Biochemist: The target is acyl carrier protein from Bacteroidota: MSYIETKVKAIMMDKLGVEEHALDRKASFRNDLGVDSLDMIETIMELEKEFSITIPDEAAEKLTTVGSVIDYIVAQKN

The starting binder is a nanobody, numbered sequentially along its chain: QVQLVESGGGLVQVGGSLRLSCVVSGSVSFTGSIGWYRQAPGKRREMVADILYSGITFYAGSVKGRFTISRDNAKKTSYLQMNNVKPEDTGVYYCRLFSGDDYWGQGTQVTVSS

In silico complex, binder last:
Amino acid sequence: MSYIETKVKAIMMDKLGVEEHALDRKASFRNDLGVDSLDMIETIMELEKEFSITIPDEAAEKLTTVGSVIDYIVAQKN
Amino acid sequence: QVQLVESGGGLVQVGGSLRLSCVVSGSVSFTGSIGWYRQAPGKRREMVADILYSGITFYAGSVKGRFTISRDNAKKTSYLQMNNVKPEDTGVYYCRLFSGDDYWGQGTQVTVSS
Repeated sequence: MSYIETKVKAIMMDKLGVEEHALDRKASFRNDLGVDSLDMIETIMELEKEFSITIPDEAAEKLTTVGSVIDYIVAQKN
Repeated sequence: QVQLVESGGGLVQVGGSLRLSCVVSGSVSFTGSIGWYRQAPGKRREMVADILYSGITFYAGSVKGRFTISRDNAKKTSYLQMNNVKPEDTGVYYCRLFSGDDYWGQGTQVTVSS
């Protein structure tokens, strides 16, 4: 598990109240994890702080799975 | 300009304690993760401890229960409390800030003597 992936998952566990085993890359926030929009917004804001990035609303709308969030942040740090 | 300065290294006896400090200066937000890595001669640099801005911590298995990482965000400083040190803890200890970009200090030597 990569340096970035480990930290992203830790933030998700903390902010979304989910266990690590639920954070499969294909897991959908809405459909698999039952995450509401407010929780997702707060999680995105925490990720922005941690990685010193900005996630525009247009990009955030496409971040529907655990894997999509990880991949987005990895791409921003390269 | 961003600078990470480690201090507190030195000679320590087996079973003893040592506290390392890393002061971050310059025009950087002290957000993101700050951590400690070490490198012994002939070995690869390895993660020792890491702490997120939120306070979530990670430790290498070999130091868990003996080392404690902390951060003081007001002082832009991270601390590594090393207790019950062992000969295998000998090495150069580096501070790393991962915030926007990846920043490293120059390291401080820790030598554990029997």

Structural biologist: All the structures and binding effects we discuss are computed, not measured.

Biochemist: The first step is G100Q, in CDR3, where the glycine backbone hydrogen-bonds to target Ser52 and Lys77. Is it predicted to harm or help the complex?

Structural biologist: To help greatly, so it enters the working design. Gln100 rests against target Ser52, and binder Ser99 takes over the backbone bond to Lys77. The added packing may outweigh two hydrogen bonds lost elsewhere.

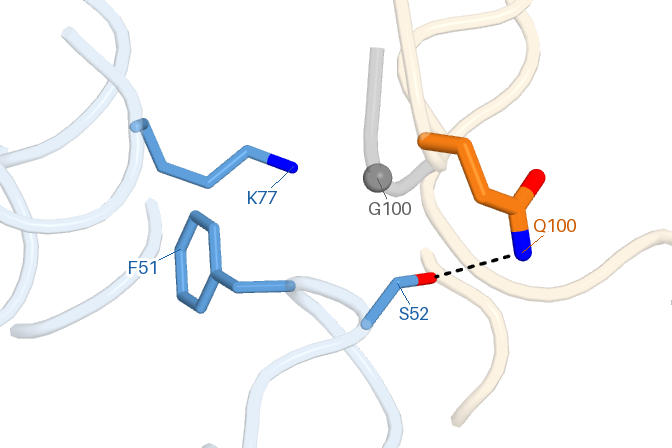
G100Q beside target Ser52 and Lys77, with the old residue gray, the new one orange and target residues blue. Throughout, dashed lines are the polar contacts of just the one model drawn; the text follows the consensus of the predictions, so the two can differ.

Biochemist: Next come F58L and F98R. In CDR2, Phe58 touches target Thr6 and Ala10; in CDR3, Phe98 touches target Tyr3, Ile4, Phe51 and Lys77. Which way does predicted binding move?

Structural biologist: Downward, so neither is kept. Both new residues reach only Tyr3, and binder Asp50 loses its salt bridge to target Lys7. Arginine may suit that largely hydrophobic patch poorly, though either substitution could be responsible.

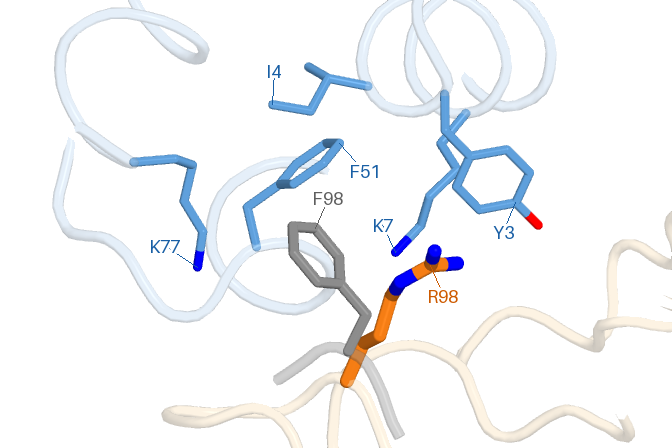
F98R among target Tyr3, Ile4, Phe51 and Lys77.

Biochemist: In CDR2, Tyr53 lies against target Lys49 and bonds through its backbone to target Glu50, while Ile56 meets target Ala10 and Asp14. What's the verdict on Y53F with I56F?

Structural biologist: Unfavorable: much weaker predicted binding, and both are dropped. The backbone bond survives, but the contacts with Lys49 and Asp14 go, and binder Leu52 leaves target Ile11. The loop probably fits less closely against the target's helices.

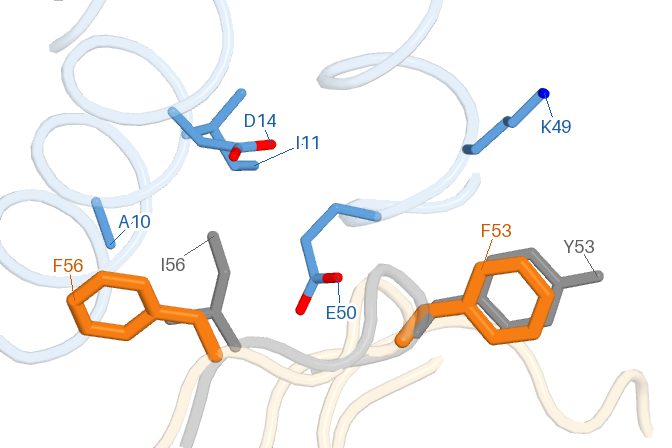
Y53F and I56F with target Ala10, Asp14, Lys49 and Glu50.

Biochemist: Would S33D with S54T be expected to mature affinity? Ser33, in CDR1, hydrogen-bonds to target Tyr3, Lys7 and Glu50; Ser54, in CDR2, grazes target Glu46 and Glu50.

Structural biologist: No, predicted affinity erodes sharply, and the working design stands. No reliable binding arrangement emerges. Aspartate might be repelled by target Glu50, or threonine might crowd the loop.

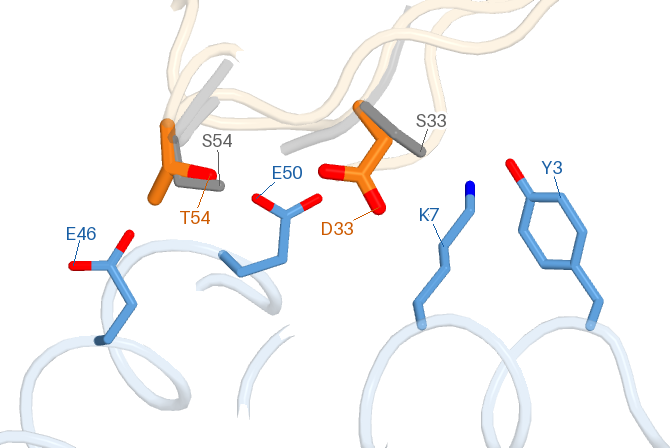
S33D and S54T overlaid on the earlier pose, near target Tyr3, Lys7, Glu46 and Glu50.

Biochemist: Y53K and F98I replace the ring beside target Lys49 and the ring on the target's Tyr3 and Phe51 patch. Harmful or helpful?

Structural biologist: Very harmful in the prediction, so both rings stay. The binder cannot be placed with confidence. Lost aromatic packing may contribute, as may putting one lysine beside another.

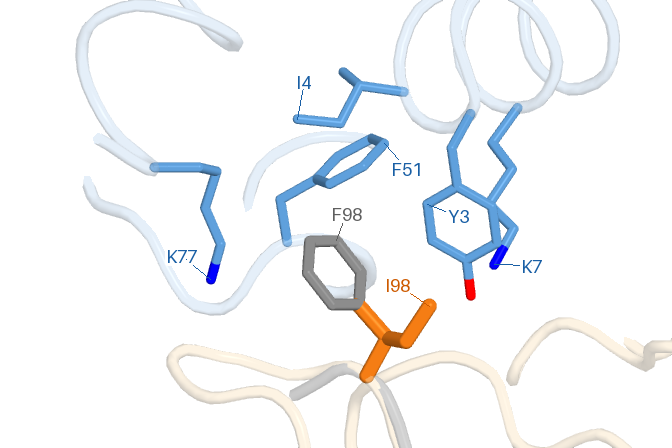
F98I overlaid on the earlier pose, with target Tyr3, Ile4, Phe51 and Lys77.

Biochemist: D50E lengthens the CDR2 residue salt-bridged to target Lys7, and F98L replaces the ring on that same patch. In which direction does binding go?

Structural biologist: Upward: predicted binding improves, and both join the working design. Binder Glu50 keeps the bridge, while Leu98 touches only target Tyr3. Some contacts disappear, but binder Gly32 gains a backbone bond to target Lys49, and binder Ser33 regains a hydrogen bond to target Glu50. Better seating of CDR1 may explain the gain, which I can't assign to either substitution.

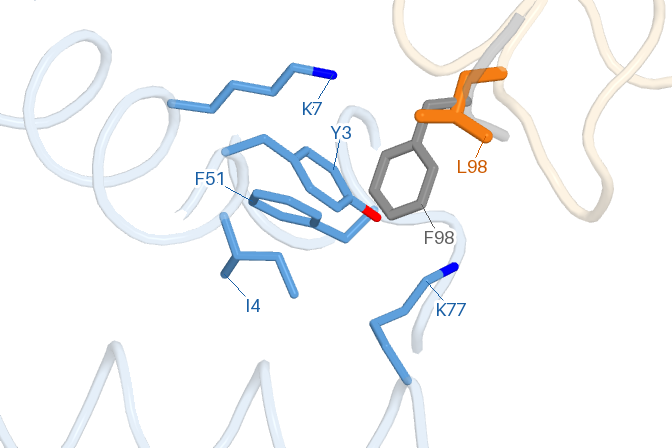
F98L with target Tyr3, Ile4, Lys7 and Phe51.

Biochemist: What's the verdict on S54H with I56K? The serine skims target Glu46, and the isoleucine now covers target Ala10, Ile11 and Asp14.

Structural biologist: Strongly unfavorable for predicted binding, so neither stays. There is no dependable model of the contacts. Histidine may be too bulky, and lysine may sacrifice hydrophobic packing despite the nearby acid.

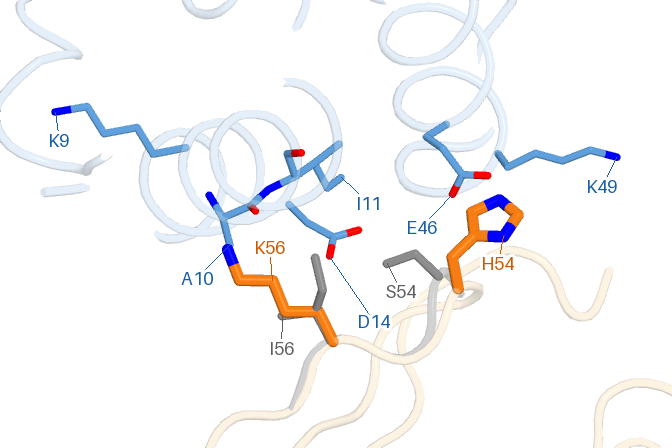
S54H and I56K overlaid on the earlier pose, near target Ala10, Ile11, Asp14 and Glu46.

Biochemist: Thr31, in CDR1, touches target Lys49 and hydrogen-bonds to target Ser52, which binder Gln100 also contacts. Would T31L with Q100E count as affinity-maturing?

Structural biologist: No, computed affinity falls steeply, and both are discarded. Leu31 still meets Lys49 but lacks a hydroxyl for Ser52, and Glu100 hardly reaches that serine. Binder Ser33 also loses a bond to target Glu50. This polar network seems to matter.

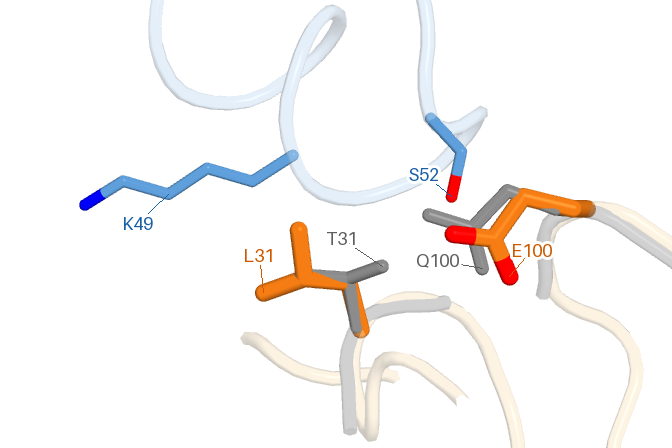
T31L and Q100E beside target Lys49 and Ser52.

Biochemist: L98F and Q100G restore two starting residues, where leucine touches target Tyr3 and glutamine touches target Ser52. Does that harm or help?

Structural biologist: It harms the modelled complex greatly, so the working design is unchanged. Phe98 contacts only Tyr3, without recovering its earlier reach, and Gly100 bonds to Ser52 through its backbone. Given the first step, losing glutamine is a plausible cause.

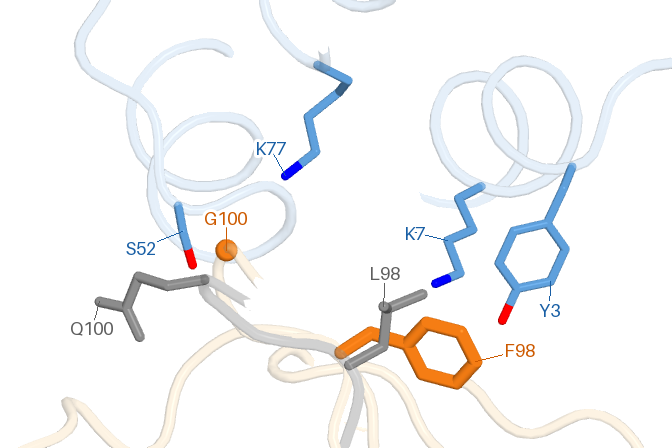
L98F and Q100G with target Tyr3, Ser52 and Lys77.

Biochemist: Binder Phe58 now rests on target Thr6, and binder Leu98 on target Tyr3. Where does binding go with F58H and L98Y?

Structural biologist: Down, by the prediction, and neither is retained. Tyr98 reaches target Tyr3, Phe51 and Lys77, but His58 only brushes target Ala10, and binder Thr31 leaves target Lys49. Those losses may outweigh the tyrosine's wider coverage.

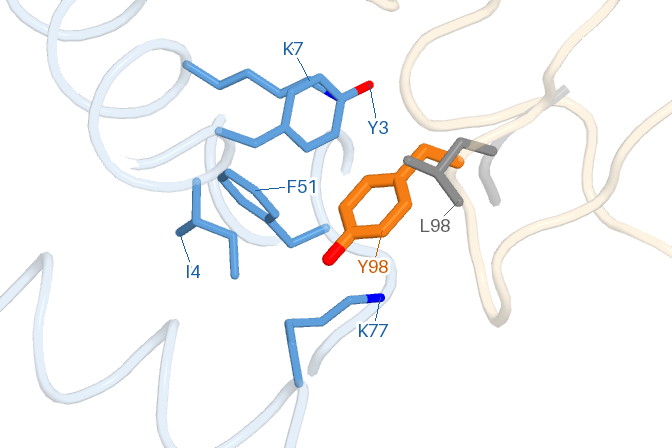
L98Y among target Tyr3, Phe51 and Lys77.

Biochemist: In CDR2, binder Glu50 pairs with target Lys7, and Leu52 nestles against target Lys7, Ile11 and Glu50. Your verdict on E50Y with L52N?

Structural biologist: Unfavorable: weaker predicted binding, so both are set aside. The binder adopts a different pose, with Tyr50 on target Ile41 and Met45, and Asn52 hydrogen-bonded to target Asp57. Removing the salt bridge and its neighboring hydrophobic contact probably undermines the original site.

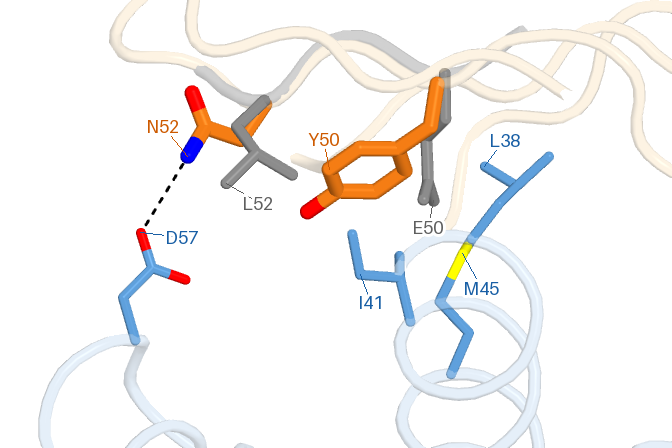
E50Y and L52N near target Ile41, Met45 and Asp57, with the old binder overlaid on the new pose.

Biochemist: Would G32L with Y53N mature affinity? Gly32, in CDR1, bonds backbone to backbone with target Lys49, while binder Tyr53 contacts target Lys49 and Glu50.

Structural biologist: No, expected affinity drops a long way, and neither is adopted. The binder's placement becomes uncertain. Leucine might obstruct the close backbone approach, and asparagine offers less packing surface than tyrosine.

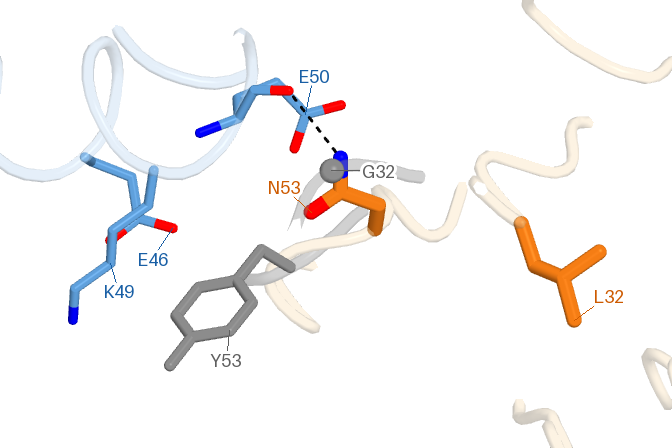
G32L and Y53N with target Glu46, Lys49 and Glu50.

Biochemist: Binder Ser33 hydrogen-bonds to target Lys7 and Glu50, and binder Leu52 touches both, plus target Ile11. Are S33V and L52F together harmful or helpful?

Structural biologist: Severely harmful, as computed, so we keep the working design. No trustworthy pose is available, but valine lacks serine's hydrogen-bonding hydroxyl, and a rigid phenyl ring may fit poorly between the target's helices.

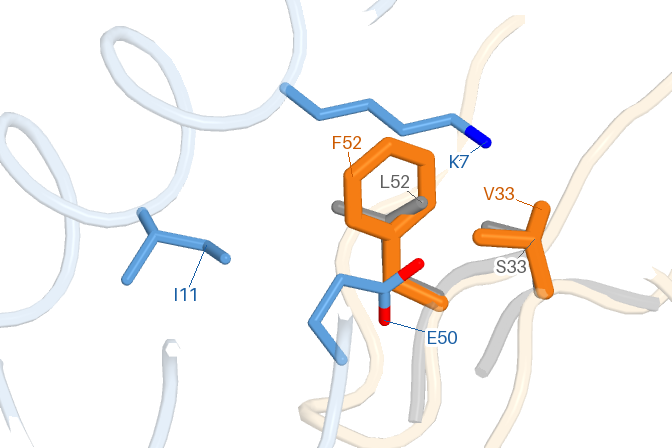
S33V and L52F overlaid on the earlier pose, with target Lys7, Ile11 and Glu50.

Biochemist: S54R comes alone, replacing the serine that just reaches target Glu46. Which direction does binding take?

Structural biologist: Sharply downward in the prediction, so arginine is rejected. The complex has no convincing arrangement. Although a positive charge might seem to suit Glu46, this isolated substitution suggests that position 54 has little room, consistent with the threonine and histidine variants.

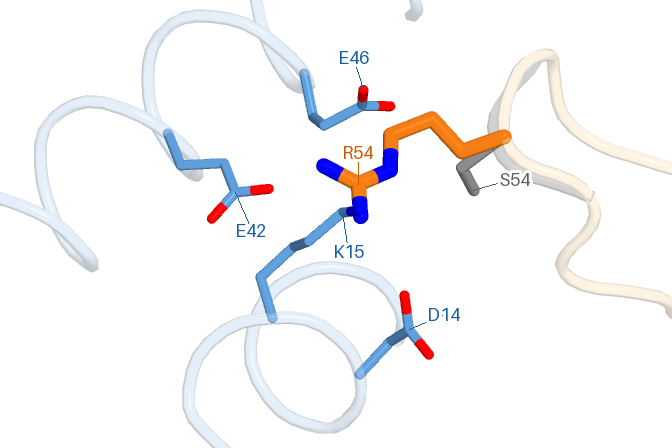
S54R overlaid on the earlier pose, near target Asp14, Lys15, Glu42 and Glu46.

Biochemist: What's the verdict on L52M with S54A? The leucine sits against target Lys7, Ile11 and Glu50, and the serine still makes only glancing contact with target Glu46.

Structural biologist: Favorable: stronger predicted binding, and both enter the working design. Met52 keeps those partners and adds target Ala10, though binder Ile56 loses Ile11. Ala54 settles against Glu46 and bonds to it through its backbone. A flexible methionine and a small alanine may together let CDR2 sit closer.

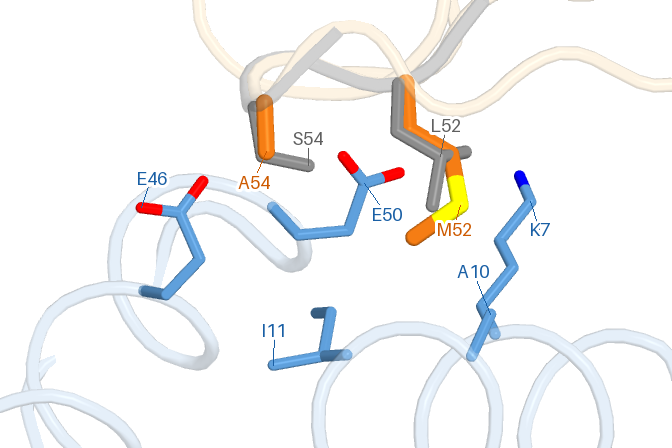
L52M and S54A with target Lys7, Ala10, Ile11, Glu46 and Glu50.

Biochemist: Would V28T with L98W be affinity-maturing? Val28, in CDR1, has no consistent target contact, and Leu98 touches only target Tyr3.

Structural biologist: Yes, predicted affinity rises, and both are carried forward. Trp98 spans target Tyr3, Ile4, Phe51 and Lys77, while binder Glu50 and Arg96 gain hydrogen bonds to Tyr3. Thr28 makes no lasting contact either, so the broad indole ring is the likelier explanation, though it isn't tested alone.

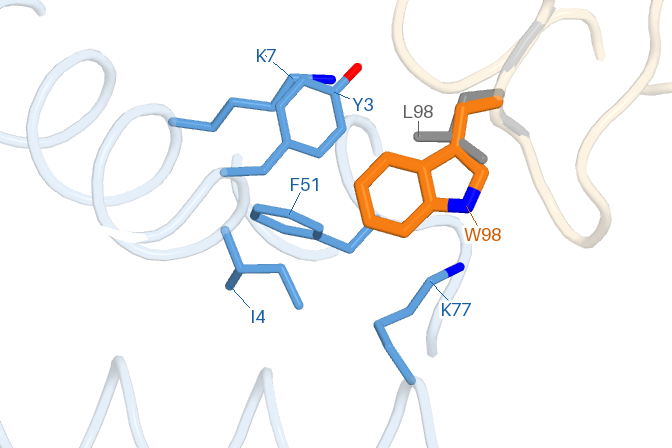
L98W among target Tyr3, Ile4, Phe51 and Lys77.

Biochemist: Binder Glu50 now engages target Tyr3 and Lys7, and binder Ile56 lies on target Ala10 and Asp14. Does E50D with I56V harm or help?

Structural biologist: It harms predicted binding, so neither is kept. Asp50 retains the hydrogen bond and salt bridge but loses the packing against Tyr3, and Val56 has no persistent contact. Binder Ala54 leaves target Glu46, and binder Ser33 loses its backbone bond to target Glu50. The shorter side chains may lack the reach for a snug fit.

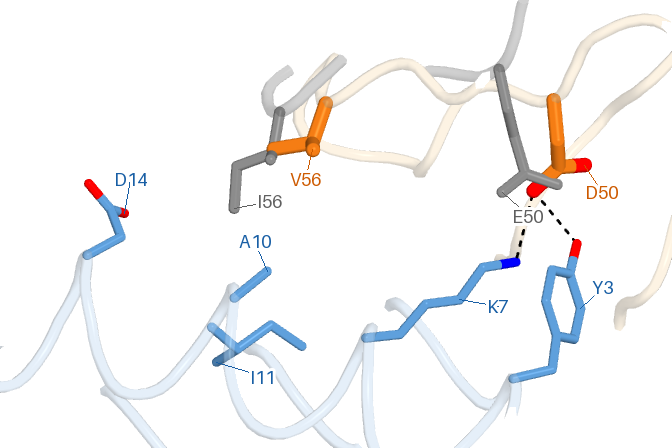
E50D and I56V with target Tyr3, Lys7, Ala10 and Asp14.

Biochemist: Which design is best overall?

Structural biologist: The working design carrying V28T, D50E, L52M, S54A, F98W and G100Q. It is predicted to bind far better than the start, with a confidently modelled interface: QVQLVESGGGLVQVGGSLRLSCVVSGSTSFTGSIGWYRQAPGKRREMVAEIMYAGITFYAGSVKGRFTISRDNAKKTSYLQMNNVKPEDTGVYYCRLWSQDDYWGQGTQVTVSS

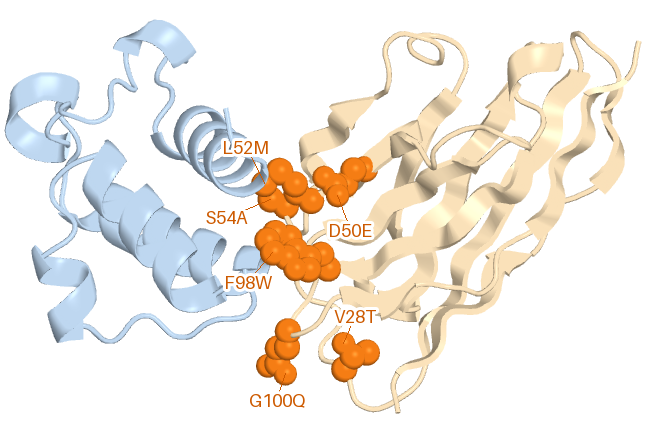
The final complex, with the target pale blue, the binder pale orange and side chains that differ from the start as orange spheres.

Biochemist: So what does this target want from a binder?

Structural biologist: The predictions favor close packing on its helices, supported by polar bonds. In CDR1, that means small residues: Thr31, Gly32 and Ser33 together bond to target Ser52, Lys49, Lys7 and Glu50.

In CDR2, they favor an acid at 50, preferably glutamate, for target Lys7, and a flexible hydrophobic chain at 52 for target Ala10 and Ile11. Tyrosine at 53 covers target Lys49, a small alanine at 54 fits against target Glu46, and binder Ile56 and Phe58 lie along the target's first helix. In CDR3, they favor tryptophan at 98 for the target's Tyr3 and Phe51 patch, and glutamine at 100 beside target Ser52.

They disfavor bulk at binder position 54, and variants that disturb the CDR1 hydrogen bonds, remove the acid at 50, or replace Tyr53, Ile56 or Phe58. Only G100Q and S54R appear as single steps, so the other preferences are inferred from paired substitutions and are less certain.